# Shaping an antibody against YbeY

A phenylalanine, the second of an adjacent pair in a helix, meets both chains of the starting antibody Fv. It belongs to the target, endoribonuclease YbeY from Burkholderiaceae. All structures and outcomes here are computed predictions, untested by experiment.

Target: MNKLPSIELQYASAALKNKVMSIASEKEIGQWAKKCFTNFGRITVRFINKAEAHDLNLFFRGFDKPSNVLTFPYHSKDEAIDADIVLCMPIVCLEAKVQGKSVKDHLAHLLIHGCLHAQGHDHMSKTQTKKMEALEIKLLASIGIGNPY

Starting design: VH: DVQLQESGPSLVKPSQTLSLTCSVTGDSIKRGIWSWIRKFPGNRLEYMGYVLSFGGIDYNPSLKSRISITRDTSKNQYYLDLNSVTTEDTATYYCANVQLSYWGQGTLVTVSA VL: DIVLTQSPATLSVTPGNSVSLSCRASQSVGNSLHWYQQKSHESPRLLIKFASQSVSGIPSRFSGSGSGTDFTLSINSVETEDFGMYFCQQSGSSPFTFGGGTKLEIK

The predicted pose of the binder on its target:
């Protein structure tokens, strides 16, 4: 498809890269992200530790705690995709353990969640939540992952 | 003790490029959000764009065809280039890390033939 | 773009009295609304972040309230040092935008 974004992966440290690669290949992660889009552009997926996630969440959302995923869209609705998606790996791993999910499945879910936010999807209302969750379920099924809800 | 200081020309001719430097001391520009904001005559403020801790950049769409924000982390500086200026670009230009309440003193740039 | 409408445009107050400044967004920004003060010949100063969160070093007479589209900055017992412009700014949607400002002046 000529309407797929390029995906760049970034790691805040070599230890994070090794951890992420023990969970999924860069090719797999890129394919998960590409499935979320129907327009060309650029997406960066960055894997970070708790300290960076905490700082970003505090500065952008006003919450004094790390967040599992943060999305930074730079494009307007009708422009080519241009966004950064930032994932806090320690939180992803902890949540997977607490929820009884594999880390791979939870990571895929959070990445897809961030990619939908990059396109303007939201969950501020019950209607928006149902629509966004339905899309997440469909996209996860397309990569062999069950309904996370 | 974080300090920001704008530097660059105070007079620019129409059609030229306005280029400003923000020098930051007391903190690293590898952290936080570093912005360019301008204040027009008549007290109207415009958020021009910002660079994130990891290098992502967001531009105001009204400026997107003419604006460039770059940084040099080794000098702890970030930069504004605004191409093809007109007299309507006359404003006081600020660099800022607004979430931490750090602002430069501002520099008035006049665009005049 | 989200338009922020500030009212009143000018507010005259006798020191010691309290005032409220209004900021209305053209669409919801959640709690992502911030207040700045700018005195003559000075840079803006952040007063309130995320609608109602205090900022270190800002006098407690400044407080904020509201969410969604309607926001208020309150100044209890205005002091002569409080003269100047007050701006709201939203970070709920790109591009970030500022309101037109309210000028606070001595009566």

Numbering is sequential along each chain. Binder residues are marked VH or VL, and unmarked residues are the target's. Each step modifies the template, the best design so far.

## CDR-H2 and the CDR-L1 edge

Problem. VH S53 grazes E52 and L56, while VL S32 has no lasting contact. What does VH S53Y + VL S32I do?

Solution. It scores above the starting design and becomes the template. The tyrosine lies against E52 and L56 and hydrogen-bonds to E52, while the isoleucine brushes F60. Longer reach may help, but neither replacement is isolated.

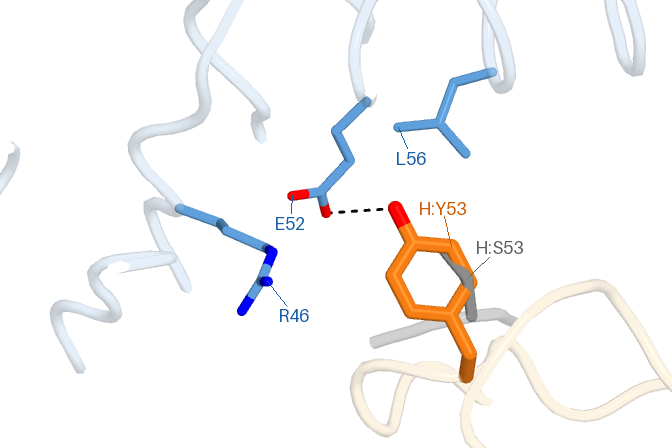
VH S53Y near R46, E52 and L56, with the old side chain gray, the new orange and target residues blue. The close-ups each come from a single predicted structure, whose polar contacts are dashed; some don't hold up in repeat predictions, and the text doesn't count them.

Problem. VH Y53 contacts E52 and L56, and VH D58 rests on Y74. How does VH Y53S + VH D58G compare?

Solution. It scores about level with the template, which stays. Serine only skims L56, and glycine Y74. Either the lost contacts matter little, or the replacements offset each other.

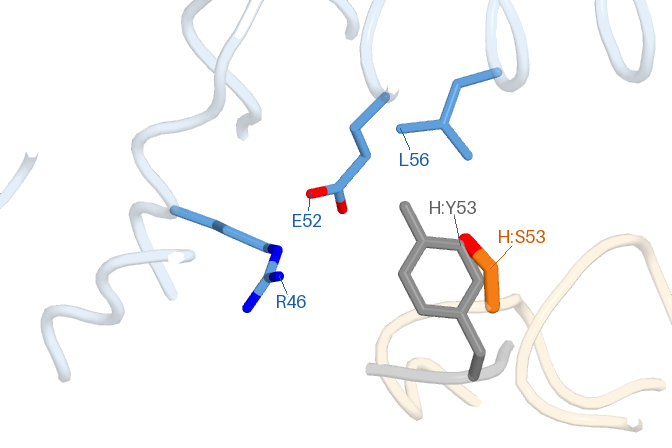
VH Y53S beside R46, E52 and L56.

Problem. VH F54 sits among R46, L56, F72, D84 and V86, next to VH Y53 on E52 and L56. What follows from VH Y53K + VH F54V?

Solution. The variant scores far below the template, with no reliable placement on the target. Valine may be too small for this largely strand-built patch, and lysine may be repelled by R46.

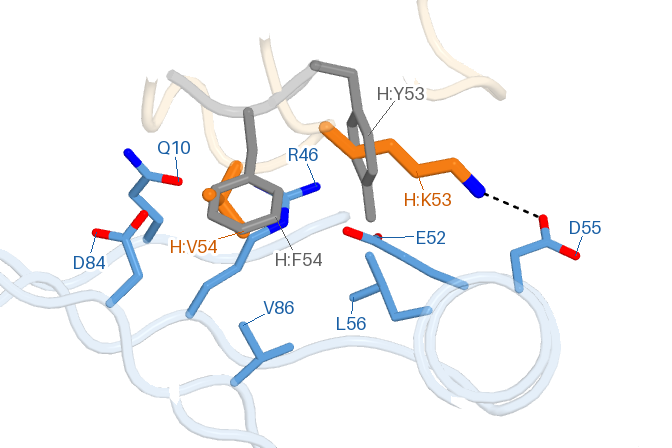
VH Y53K + VH F54V with R46, E52, L56, D84 and V86.

Problem. VH G56 lightly touches Y74 and D84, bordering the patch under VH F54. How does VH F54Y + VH G56K fare?

Solution. It scores below the template. Tyrosine keeps R46 and hydrogen-bonds to D84 but leaves L56, F72 and V86. Lysine meets Y74 and forms salt bridges with D82 and D84, yet approaches the positive R42. The polar gains apparently fail to repay that repulsion and the lost hydrophobic contact.

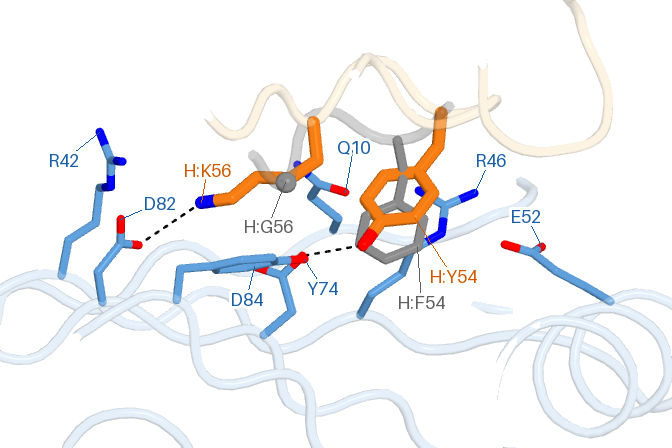
VH F54Y + VH G56K with R42, R46, Y74, D82 and D84.

Problem. VL N31 grazes R61, and VH F54 touches both R46 and D84. What about VH F54R + VL N31Q?

Solution. This pair scores far below the template and yields no dependable pose. Arginine could pair with D84, but probably suits neither R46 nor the nonpolar F72 and V86.

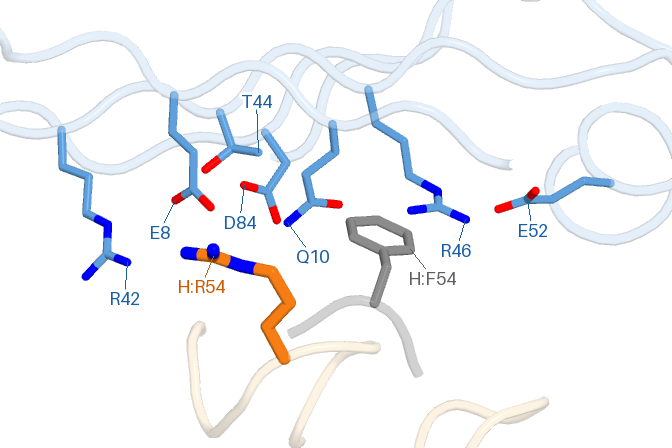
VH F54R laid onto the template's pose, near Q10, R42, R46 and D84.

Problem. VH L52 spans F60 and F72, sharing the latter with VH F54. Where does VH L52I + VH F54G land?

Solution. It scores far below the template, and its placement is uncertain. Glycine presumably leaves the ring's space empty, though isoleucine's different branching may also contribute.

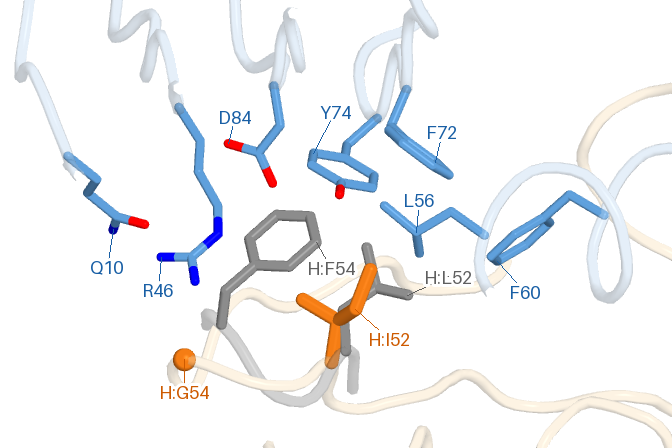
VH L52I + VH F54G laid onto the template's pose, near R46, F60, F72 and D84.

## CDR-L3 and CDR-H1

Problem. VH R31 makes no persistent contact, and VL F96 just reaches F60. What comes of VH R31K + VL F96W?

Solution. The result scores above the template and takes its place. Tryptophan covers F59 and F60, and VH L52 gains Y74. Since lysine still makes no lasting contact, the larger ring is the likelier cause, though it is not tested alone.

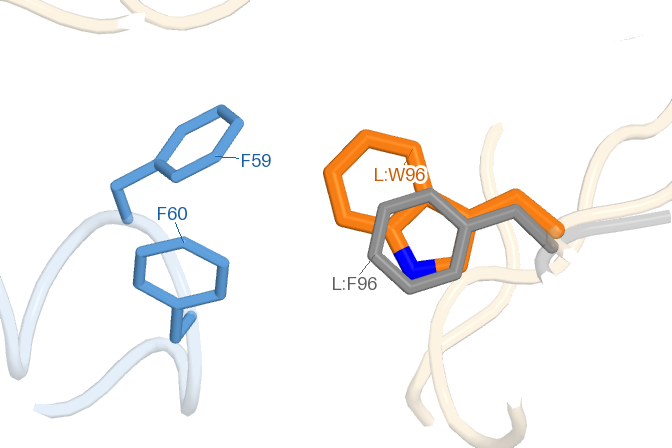
VL F96W beside F59 and F60.

## CDR-H2 between helix and strands

Problem. VH L52 now touches F60, F72 and Y74, while VH G56 skims Y74 and D84. How does VH L52N + VH G56Y compare?

Solution. It scores far below the template, and no trustworthy pose emerges. A polar amide is probably a poor partner for these aromatic rings, and tyrosine may crowd the loop.

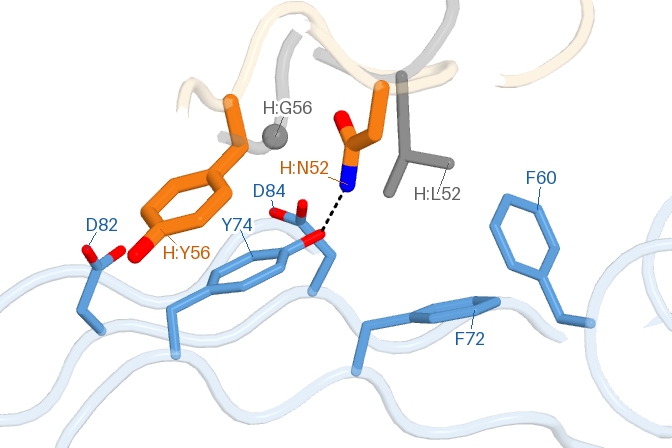
VH L52N + VH G56Y with F60, F72, Y74 and D84.

Problem. VH L52 lies against those same rings, and VH I57 brushes Y74. What does VH L52F + VH I57A do?

Solution. It scores above the template, and both replacements carry forward. Phenylalanine keeps F60, F72 and Y74, and alanine still brushes Y74. VL F50 gains F59 as VH I33 loses it, while VH Y53 and VH F54 lose L56. An aromatic ring may fit this cluster better, but the contacts alone do not explain the gain.

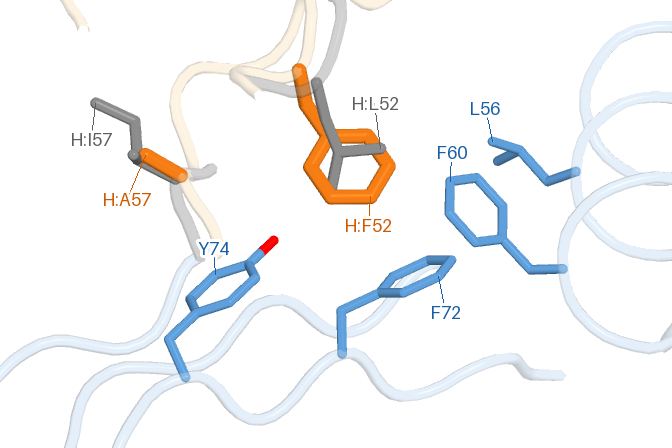
VH L52F + VH I57A with L56, F60, F72 and Y74.

Problem. VH F54 contacts R46, F72, D84 and V86, with a backbone hydrogen bond to Q10. VL W96 covers F59 and F60. How does VH F54Q + VL W96Y fare?

Solution. The pair scores far below the template, without a credible pose. Both replacements reduce nonpolar surface, possibly disturbing the strand and helix contacts together.

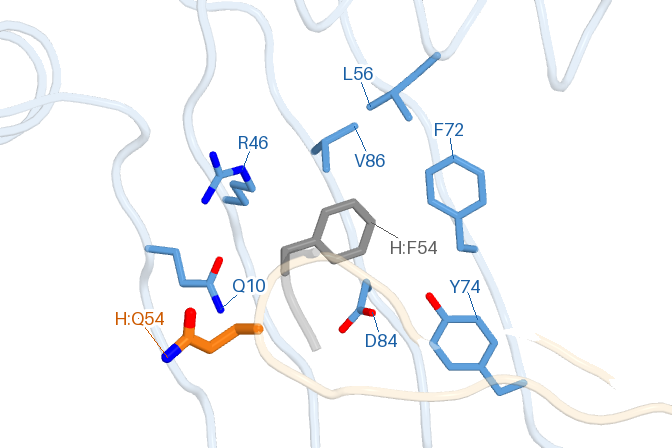
VH F54Q laid onto the template's pose, near Q10, R46, F72, D84 and V86.

Problem. VH F54 occupies its strand patch, and VH A57 grazes Y74. What follows from VH F54Y + VH A57G?

Solution. It scores far below the template. Tyrosine again hydrogen-bonds to D84 and gives up F72 and V86, suggesting that its hydroxyl draws the ring away. Glycine still grazes Y74 but may loosen the loop, and VH F52 trades Y74 for L56.

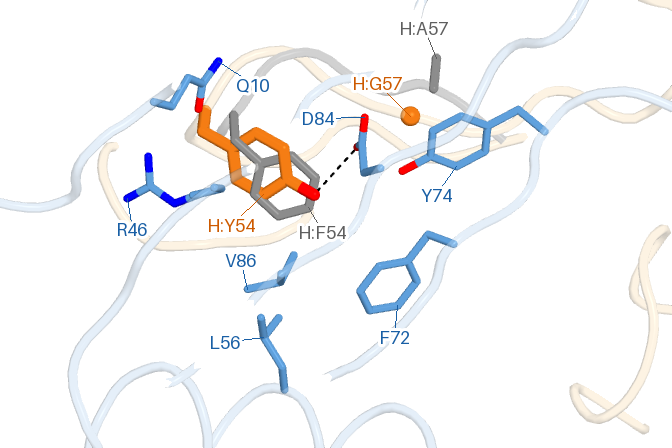
VH F54Y + VH A57G with R46, F72, Y74, D84 and V86.

## CDR-L2 and the target helix

Problem. VL I32 now lies against R61 and G62, and VL F50 against F59. Where does VL I32E + VL F50L land?

Solution. This step scores far below the template. Neither new side chain holds a contact, so glutamate finds no salt bridge with R61. VL W96 also loses F60, and VH F54 loses F72. The original nonpolar pair may help seat the whole Fv.

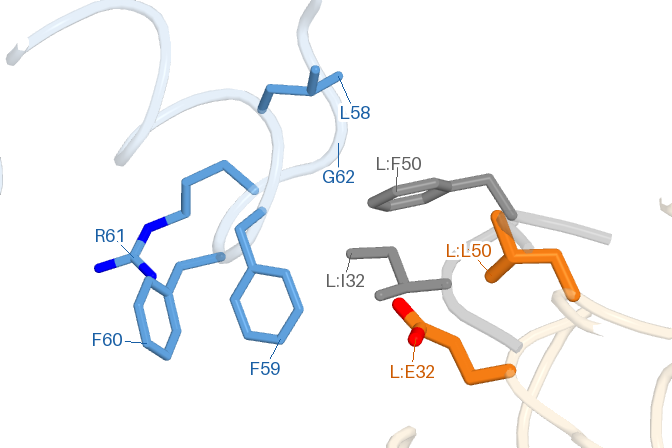
VL I32E + VL F50L near F59, F60, R61 and G62.

Problem. With VH F54 on the strands and VL F50 on F59, what comes of VH F54T + VL F50I?

Solution. It scores below the template. Threonine contacts Q10, T44 and R46 and hydrogen-bonds to D84, but misses F72 and V86. Isoleucine moves to L58, while VH F52 leaves F60 and Y74 for L56, D84 and V86. This rearrangement seems only a partial substitute for the missing rings.

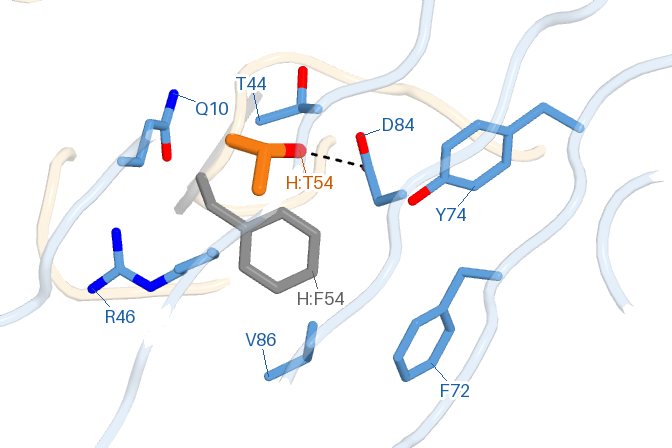
VH F54T with Q10, T44, R46, F72, D84 and V86.

Problem. VH Y50 rests on F60, and VL F50 on F59. How does VH Y50W + VL F50L compare?

Solution. The variant scores far below the template. Tryptophan keeps F60 and adds Y74, but leucine settles on L58, and VH F54 loses F72. Losing the ring against F59 is a plausible cause, although tryptophan's bulk may contribute.

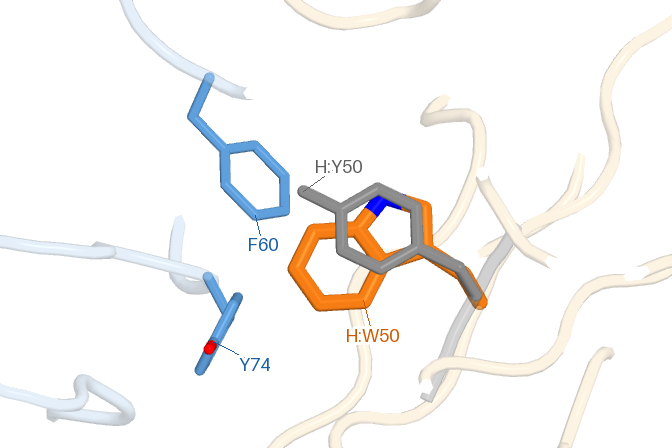
VH Y50W beside F60 and Y74.

## The whole interface

The best design carries VH R31K + VH L52F + VH S53Y + VH I57A + VL S32I + VL F96W. It scores far above the start, and its interface is predicted with confidence.

Final design: VH: DVQLQESGPSLVKPSQTLSLTCSVTGDSIKKGIWSWIRKFPGNRLEYMGYVFYFGGADYNPSLKSRISITRDTSKNQYYLDLNSVTTEDTATYYCANVQLSYWGQGTLVTVSA VL: DIVLTQSPATLSVTPGNSVSLSCRASQSVGNILHWYQQKSHESPRLLIKFASQSVSGIPSRFSGSGSGTDFTLSINSVETEDFGMYFCQQSGSSPWTFGGGTKLEIK

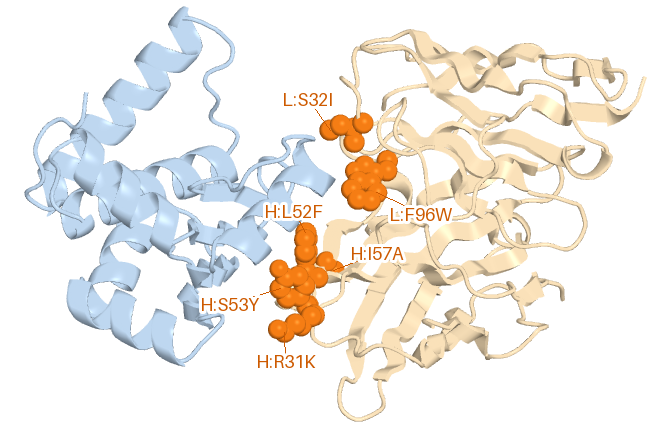
The final complex, with the target pale blue, the binder pale orange and the changed side chains as orange spheres.

The predictions favor aromatic side chains across two adjoining patches. On the strands, VH F54 lies against R46, F72, D84 and V86. On the helix, VL W96 and VL F50 meet the F59 and F60 pair, with the nonpolar VL I32 alongside. VH F52 links the patches through F60, F72 and Y74. VH Y53 adds a hydrogen bond to E52 but may be dispensable.

The predictions disfavor small, polar or charged substitutes for VH F54, even tyrosine, and aliphatic substitutes for VL F50, although each is tried only alongside another replacement. Above all, they favor keeping the hydrophobic contacts over trading them for new hydrogen bonds or salt bridges.